Biochemist: The target is a CRM domain-containing protein from Bacillota: MTLTGKQKRYLRSLMVTETAVIQIGKGSISDALVLQTKETLLAREVIKIKVQNNNDEDLEQLATELAEACDAHLVQIIGRNFVLYRRNSEKPKIVLPE

The starting binder is a nanobody, numbered sequentially along its chain: QVQLVESGGGLVQPGGSLRLSCAASGFSIRYKWMTWVRQAPGKGPEWIATIRAGDDTDYDDSTKGRFTISRDNAKNTLYLQMTSLKPEDTALYYCARVKAGGNRRSVDGLAYRGPGTQVTVSS

Modelled complex:
Amino acid sequence: MTLTGKQKRYLRSLMVTETAVIQIGKGSISDALVLQTKETLLAREVIKIKVQNNNDEDLEQLATELAEACDAHLVQIIGRNFVLYRRNSEKPKIVLPE
Amino acid sequence: QVQLVESGGGLVQPGGSLRLSCAASGFSIRYKWMTWVRQAPGKGPEWIATIRAGDDTDYDDSTKGRFTISRDNAKNTLYLQMTSLKPEDTALYYCARVKAGGNRRSVDGLAYRGPGTQVTVSS
């Protein structure tokens, strides 16, 4: 599944006022983080994740790597936050624009 | 301190096999983009293979089917299994971390490369 620019803009609009529901610390990307992220994506389809200040890894690289590990789309990076999207094919919640 | 240290190189006959290791310290290789590159004398560096988050792999066409990239996250070690080795595989082999946003099939955007291990394929 490939997201269009319009679909990415829509997903970003949903996340403007949301706080992060997952935080990444010094442990970086672990099996536990990947599982938590997948479960949260399954429940919400679009989520915001914060990289804590104590993690000094390149934020774009970290976001891209987690997106790939979770089979998710990287929608946005803002400051130390990023947004992931993954459609729940069984129980979709979000209707993406055409 | 981030380090990558390669080992497992040596002299091998054509048709032989070797397994190269790349031990990482100072960071975890789990879910990271890791790559193998080789450099023959008098030539520029040549991308061989990349393993990405989720353990998806990608290979240069000339080594596809003969070389396999893998990793053992418990040992924090990247591997390159080489089979059906040919004289043209003779090179210094090194591992590196690929920066995100770079071309996954190139030598551009590499970080934290090791010093390499020599592979010589000769009769």

Structural biologist: All structures and outcomes here are predictions rather than measurements, and real binding may differ.

Biochemist: Does changing the binder's W to Q at position 33, with A to L at position 100, raise, lower or preserve binding?

Structural biologist: It lowers predicted binding. In CDR1, W33 lies against the target's helical T64, E65 and E68, with a hydrogen bond to E68 and a backbone one to E65. In CDR3, A100 rests on target Q61. The variant cannot be placed reliably. Glutamine probably cannot replace the broad tryptophan ring, though either replacement could be responsible.

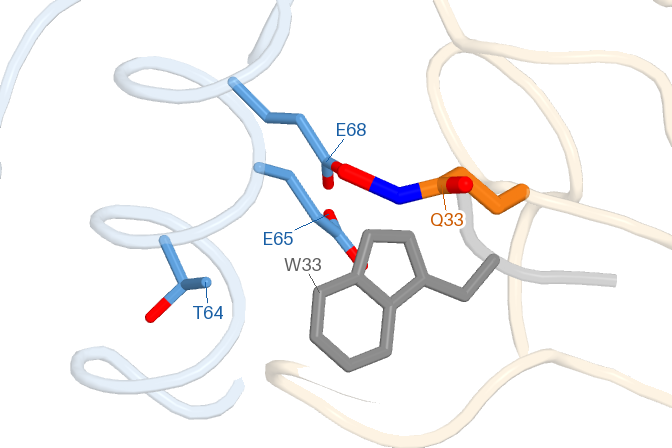
W to Q at position 33, with the old side chain gray, the new one orange, and target T64, E65 and E68 blue. In every panel, a dashed line is a polar contact in that particular model; the text follows the consensus of the predictions, so the two can differ.

Biochemist: Can D to G at position 108 be regarded as beneficial?

Structural biologist: No, it is predicted to be inconsequential. Neither residue at this CDR3 position keeps hold of the target. Elsewhere, binder A100 gains contact with target E60, while binder W33 stops packing against target E65. The parent sequence, our best so far, stays unchanged.

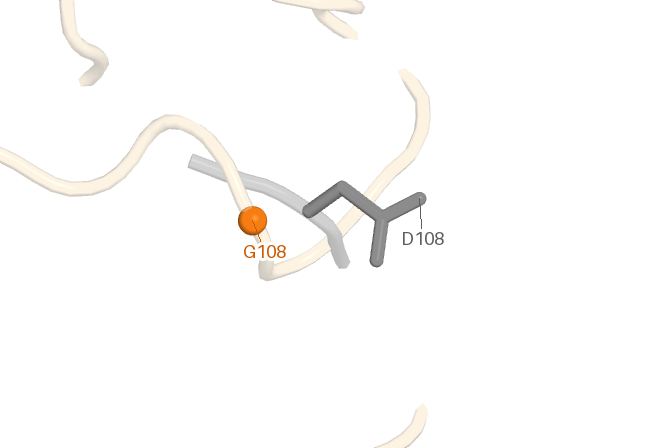
D to G at position 108, with no target residue near enough to draw.

Biochemist: Tighter or looser binding after A to T at position 100 and R to Y at position 104?

Structural biologist: Looser, as modelled. Of these CDR3 residues, A100 touches target Q61 and R104 has no lasting contact. A branched threonine may fit poorly against the helix, but the variant has no dependable binding geometry to show that, and the tyrosine could also contribute.

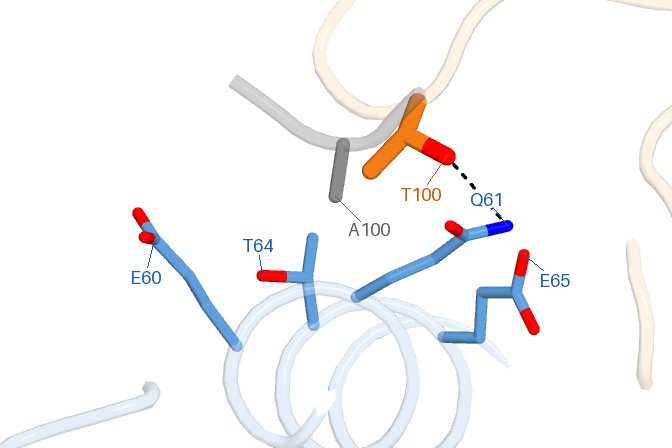
A to T at position 100, beside target E60, Q61, T64 and E65.

Biochemist: What do A to R at position 53 and A to Y at position 100 do to binding?

Structural biologist: They are expected to lower it. A53, in CDR2, sits against target E68 and A69, and A100 meets Q61 on the same target helix. No convincing complex emerges. I suspect that one or both sites lack room for a large side chain.

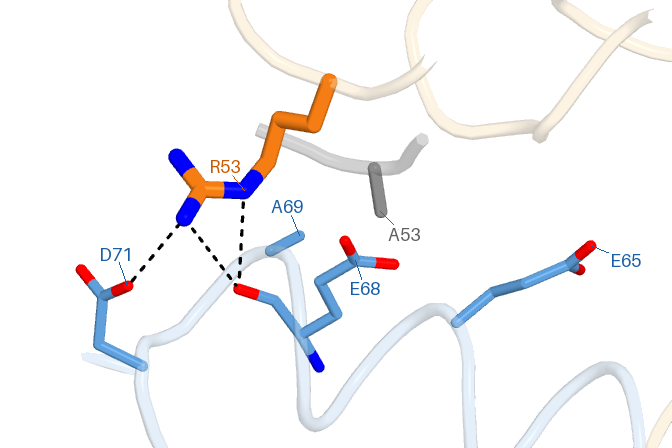
A to R at position 53, near target E65, E68, A69 and D71.

Biochemist: Is R to S at position 30, with G to Q at position 54, beneficial?

Structural biologist: Yes, the prediction improves, and this becomes the parent sequence. Binder position 30 gives up a salt bridge with target D31, and the serine only grazes target I29. In CDR2, where glycine had no stable contact, Q54 packs against target A69 and hydrogen-bonds to D71. Binder K32 also settles against target E65. The glutamine's reach and polar tip plausibly explain the gain, though the replacements come together.

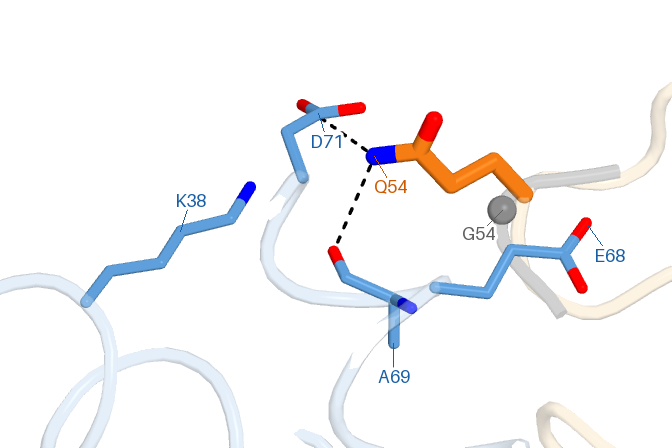
G to Q at position 54, with target K38, E68, A69 and D71.

Biochemist: Tighter or looser with Y to H at position 31 and A to H at position 53?

Structural biologist: Looser, by prediction. The binder's Y31, in CDR1, covers target I29, S30, D31, V34 and A69 and hydrogen-bonds to D31. Histidine is shorter and more polar, so it may cover this partly hydrophobic patch poorly. At position 53 it may crowd target E68 and A69. The variant's placement is too uncertain to tell.

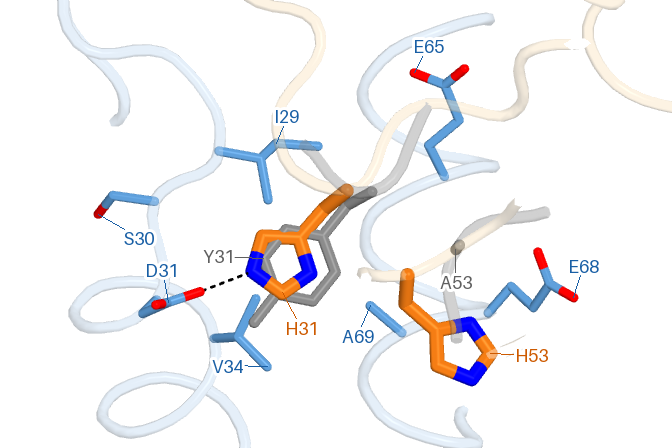
Y to H at position 31 and A to H at position 53, among target I29, D31, V34, E68 and A69.

Biochemist: Does Y to M at position 31 alone raise, lower or preserve binding?

Structural biologist: It lowers computed binding sharply, leaving no credible docking arrangement. Methionine is hydrophobic, but lacks the flat ring that lies against target I29 and V34 and a hydroxyl to offer target D31. Hydrophobicity alone appears insufficient.

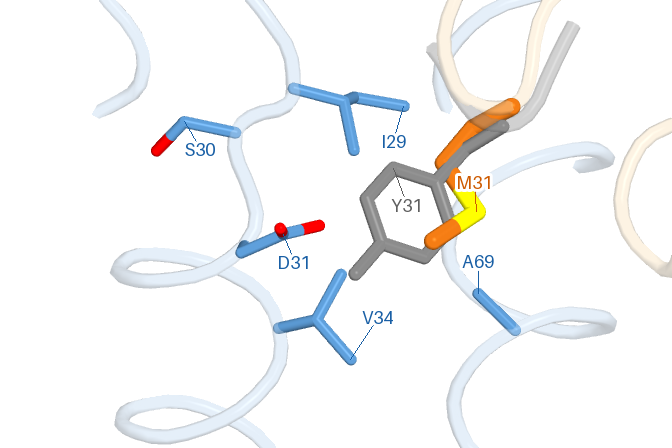
Y to M at position 31, facing target I29, S30, D31, V34 and A69.

Biochemist: Do Y to L at position 31 and K to V at position 99 help engagement?

Structural biologist: No, they are predicted to be strongly detrimental, and the binder finds no clear position. K99, in CDR3, only brushes target Q61, so the likelier cause is losing the tyrosine's broad packing and its hydrogen bond to target D31.

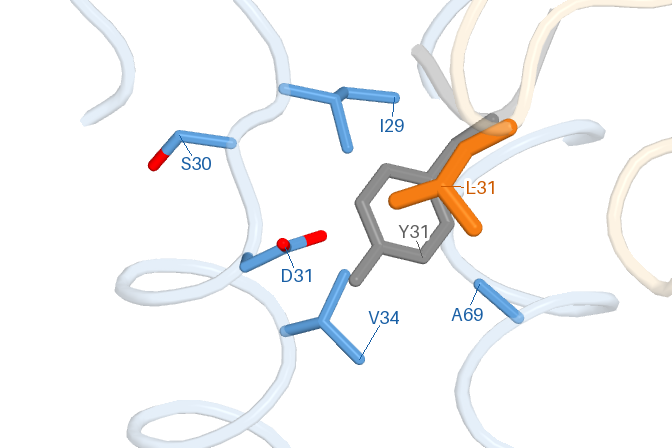
Y to L at position 31, beside target I29, D31, V34 and A69.

Biochemist: Tighter or looser after W to D at position 33?

Structural biologist: Much looser in the model, with no trustworthy bound structure. The tryptophan lies across target E65 and E68 and hydrogen-bonds to E68. Aspartate removes both the ring and its donor group, and would bring a negative charge up to these glutamates, probably adding repulsion.

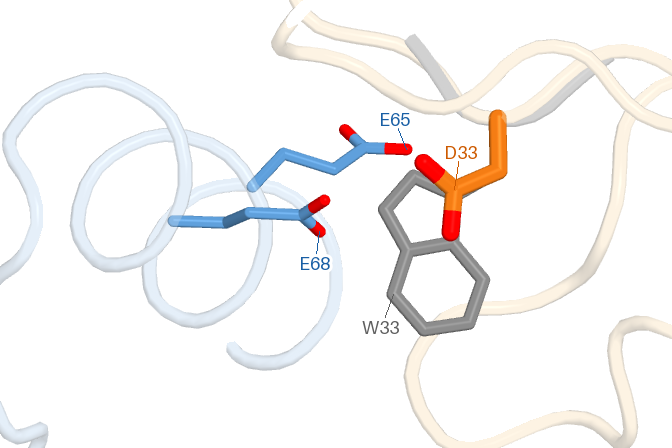
W to D at position 33, with the variant overlaid on the parent's pose beside target E65 and E68.

Biochemist: How does binding respond to K to S at position 32 and R to T at position 52?

Structural biologist: It is expected to fall. The binder's K32 forms a salt bridge with target E57, hydrogen-bonds to S28 and leans on E65, while its R52 pairs with target E68. The new contacts are uncertain, but short, neutral side chains presumably suit this acidic surface less well than long, positive ones.

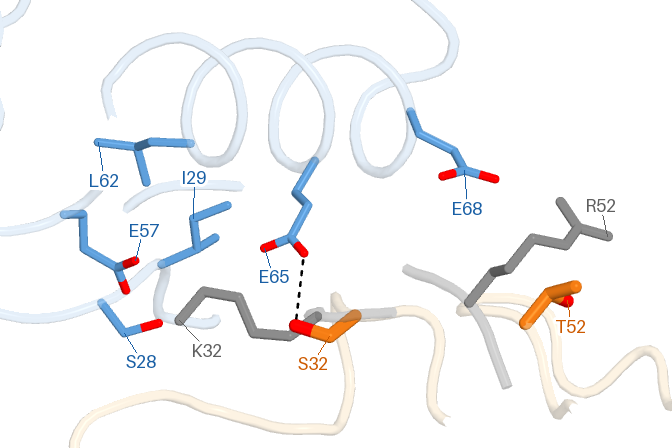
K to S at position 32 and R to T at position 52, with target S28, E57, E65 and E68.

Biochemist: Is K to S at position 32 beneficial alongside A to Y at position 53?

Structural biologist: No, the pair is computed to be detrimental and gives no well-defined complex. Serine cannot keep the salt bridge to target E57, and tyrosine adds bulk where alanine fits against target E68 and A69. Either could account for the decline.

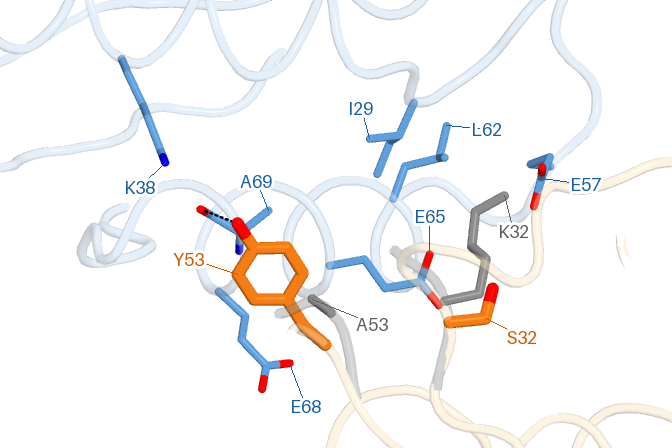
K to S at position 32 and A to Y at position 53, with target E57, E65, E68 and A69.

Biochemist: Tighter or looser after R to K at position 97 and V to R at position 98?

Structural biologist: Tighter, as predicted, so both CDR3 replacements join the parent sequence. K97 keeps the salt bridge to target E65, but not the arginine's contacts with E57 and Q61. R98 has no steady partner, whereas valine made a backbone hydrogen bond to target Q61.

Elsewhere, binder K32 gains a salt bridge to target E65, and binder K99 packs against target Q61. The binder loses W33's backbone hydrogen bond and R52's salt bridge, but its D56 no longer sits near the like-charged target E68. These mixed changes do not clearly explain the gain.

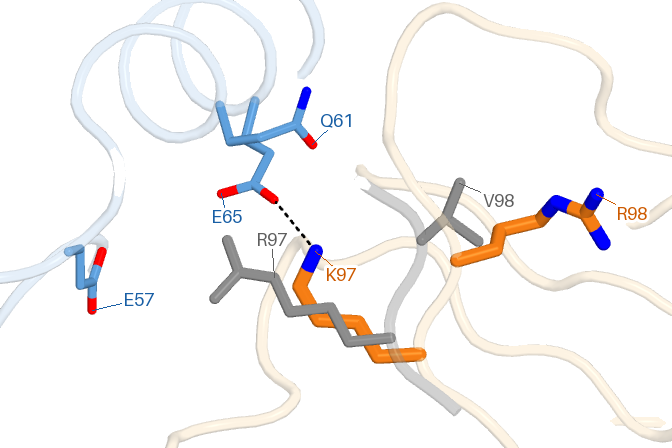
R to K at position 97 and V to R at position 98, near target E57, Q61 and E65.

Biochemist: In this parent sequence, does Y to L at position 31 raise, lower or preserve binding?

Structural biologist: It greatly lowers predicted binding, and no reliable pose remains. This time the leucine is isolated as the cause. Its branched side chain apparently cannot reproduce the tyrosine's fit on target I29, V34 and A69, and it offers target D31 no hydrogen bond.

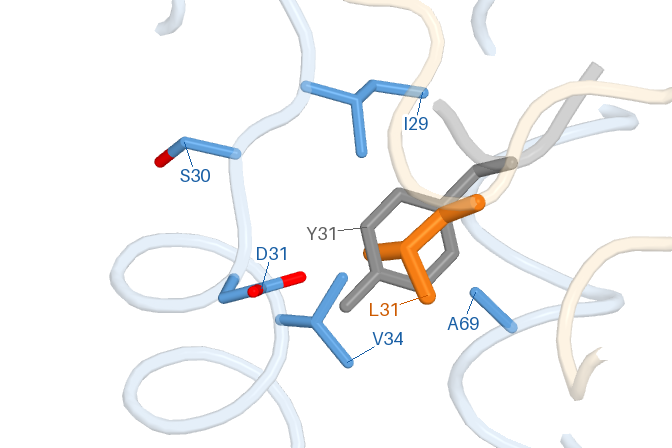
Y to L at position 31, against target I29, S30, D31, V34 and A69.

Biochemist: Can Q to G at position 54, with G to T at position 101, be considered beneficial?

Structural biologist: No, it is modelled as detrimental. Binder Q54 rests on target A69 and hydrogen-bonds to D71 and the backbone of E68 and A69, while glycine merely skims E68. Binder T101 hardly reaches target E60 and T64. Target E65 gains packing from binder A53 but loses its salt bridge with binder K97. Removing the glutamine's hydrogen bonds seems the likeliest cost.

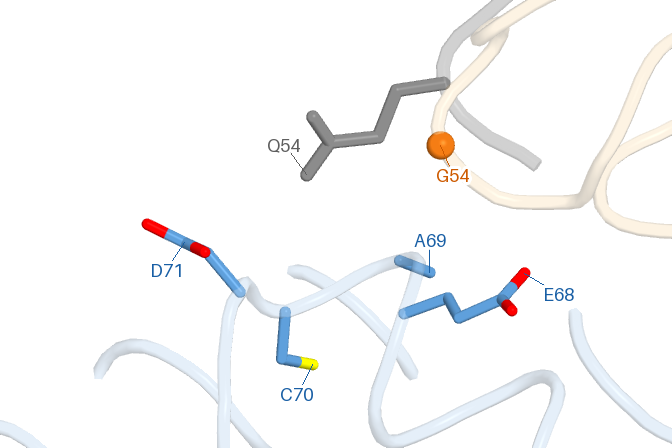
Q to G at position 54, beside target E68, A69, C70 and D71.

Biochemist: Tighter or looser with K to S at position 32 and Q to G at position 54?

Structural biologist: Far looser, by computation, with no settled placement. The binder gives up both the lysine that packs and pairs with target E65 and the glutamine that holds the helix end around target A69. Weakening CDR1 and CDR2 together may leave too little to orient it.

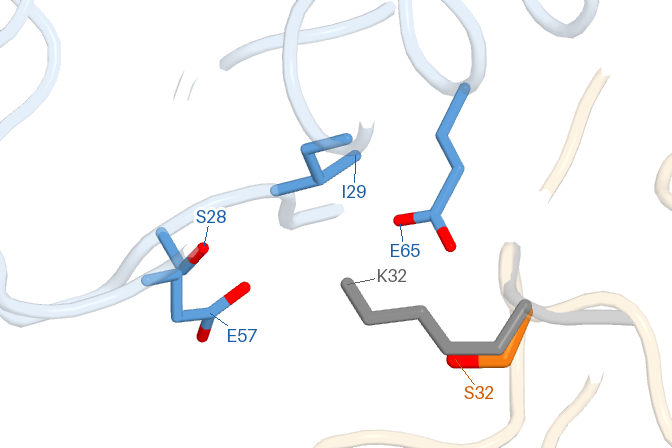
K to S at position 32, near target S28, I29, E57 and E65.

Biochemist: Does R to G at position 98 raise, lower or preserve binding?

Structural biologist: It raises predicted binding and is carried into the parent sequence. Arginine had no persistent contact, and glycine only just meets target Q61. However, binder W33 regains its backbone hydrogen bond to target E65, and both it and binder A53 now pack there. In exchange, the binder loses Q54's bond to the target E68 backbone, K97's bridge to target E65 and K99's packing on target Q61. Perhaps a smaller, more flexible residue lets the neighbouring loops seat better.

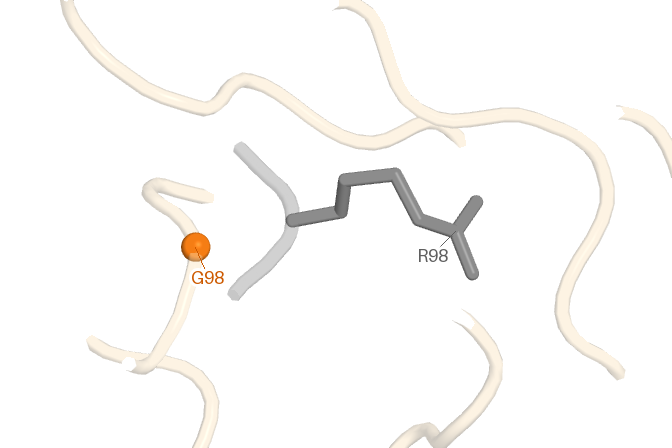
R to G at position 98, with no target residue close enough to show.

Biochemist: Is Y to R at position 31 beneficial for engagement?

Structural biologist: No, it is expected to be highly detrimental, and the bound arrangement is unresolved. Arginine could in principle pair with target D31, but its charged tip is probably a poor substitute for an aromatic ring against target I29, V34 and A69.

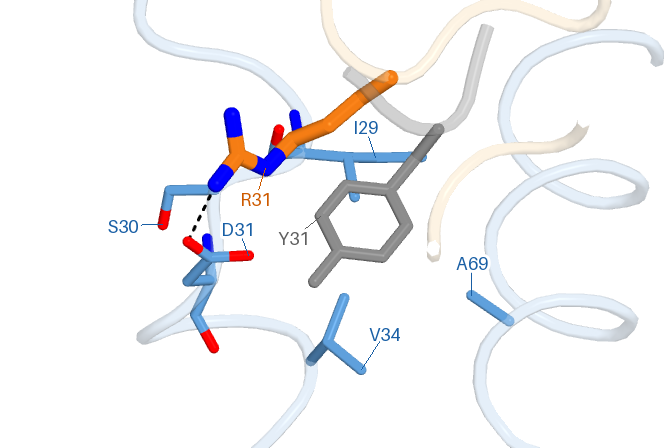
Y to R at position 31, facing target I29, D31, V34 and A69.

Biochemist: Tighter or looser after A to Y at position 53 and Q to G at position 54?

Structural biologist: Much looser, according to the prediction. Alanine sat against target E65 and E68, whereas tyrosine contacts A69 and hydrogen-bonds to its backbone. Glycine loses the glutamine's hold on target E68 and A69. Binder K97 and A100 gain contacts along the helix, but binder W33 loses its packing on target E65 and E68 and its backbone hydrogen bond. The bulky tyrosine may be levering the tryptophan away.

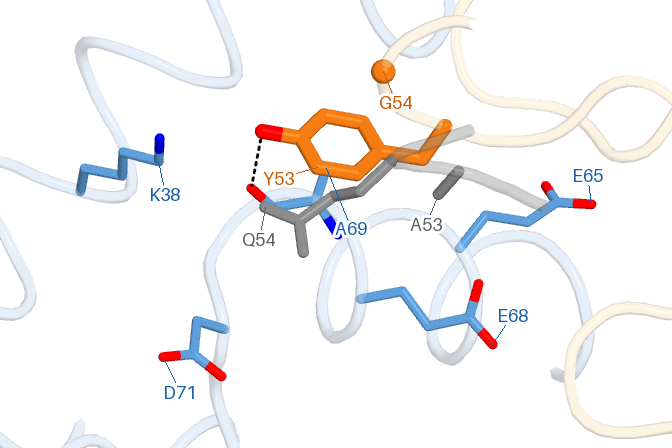
A to Y at position 53 and Q to G at position 54, with target K38, E65, E68, A69 and D71.

Biochemist: Which variant ranks highest overall?

Structural biologist: The one carrying R to S at position 30, G to Q at position 54, R to K at position 97 and, relative to the start, V to G at position 98. It ranks far above the starting binder, with moderate confidence in its predicted interface. Its sequence is: QVQLVESGGGLVQPGGSLRLSCAASGFSISYKWMTWVRQAPGKGPEWIATIRAQDDTDYDDSTKGRFTISRDNAKNTLYLQMTSLKPEDTALYYCAKGKAGGNRRSVDGLAYRGPGTQVTVSS

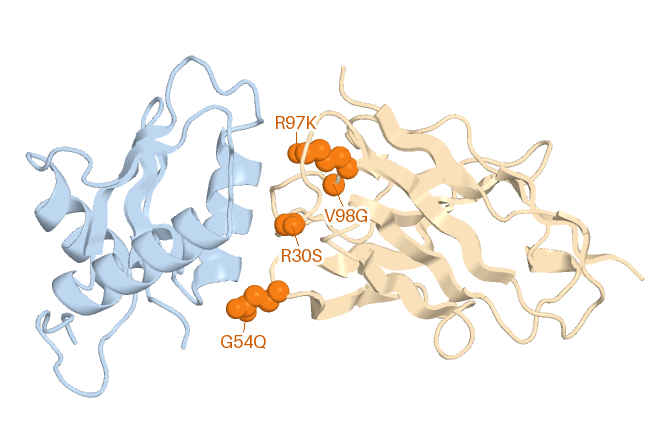
The whole final complex, with the target pale blue, the binder pale orange and side chains that differ from the start as orange spheres.

Biochemist: What does this target want from a binder?

Structural biologist: The predictions favor an aromatic, basic, aromatic run in CDR1. The binder's Y31 covers target I29, V34 and A69 and hydrogen-bonds to D31. Its K32 pairs with target E57 and E65, and its W33 lies along target T64, E65 and E68. The evidence is firmest for the aromatics, where single replacements are very costly.

Around that core, they favor small alanines at binder positions 53 and 100 against the helix, a hydrogen-bonding glutamine at 54, lysine at 97 near target E57, and glycine over arginine at 98. Of these, only the glycine is tested alone. They argue against nonaromatic residues at 31, negative charge at 33 and, more tentatively, shortening 32 or 54 or enlarging 53 or 100.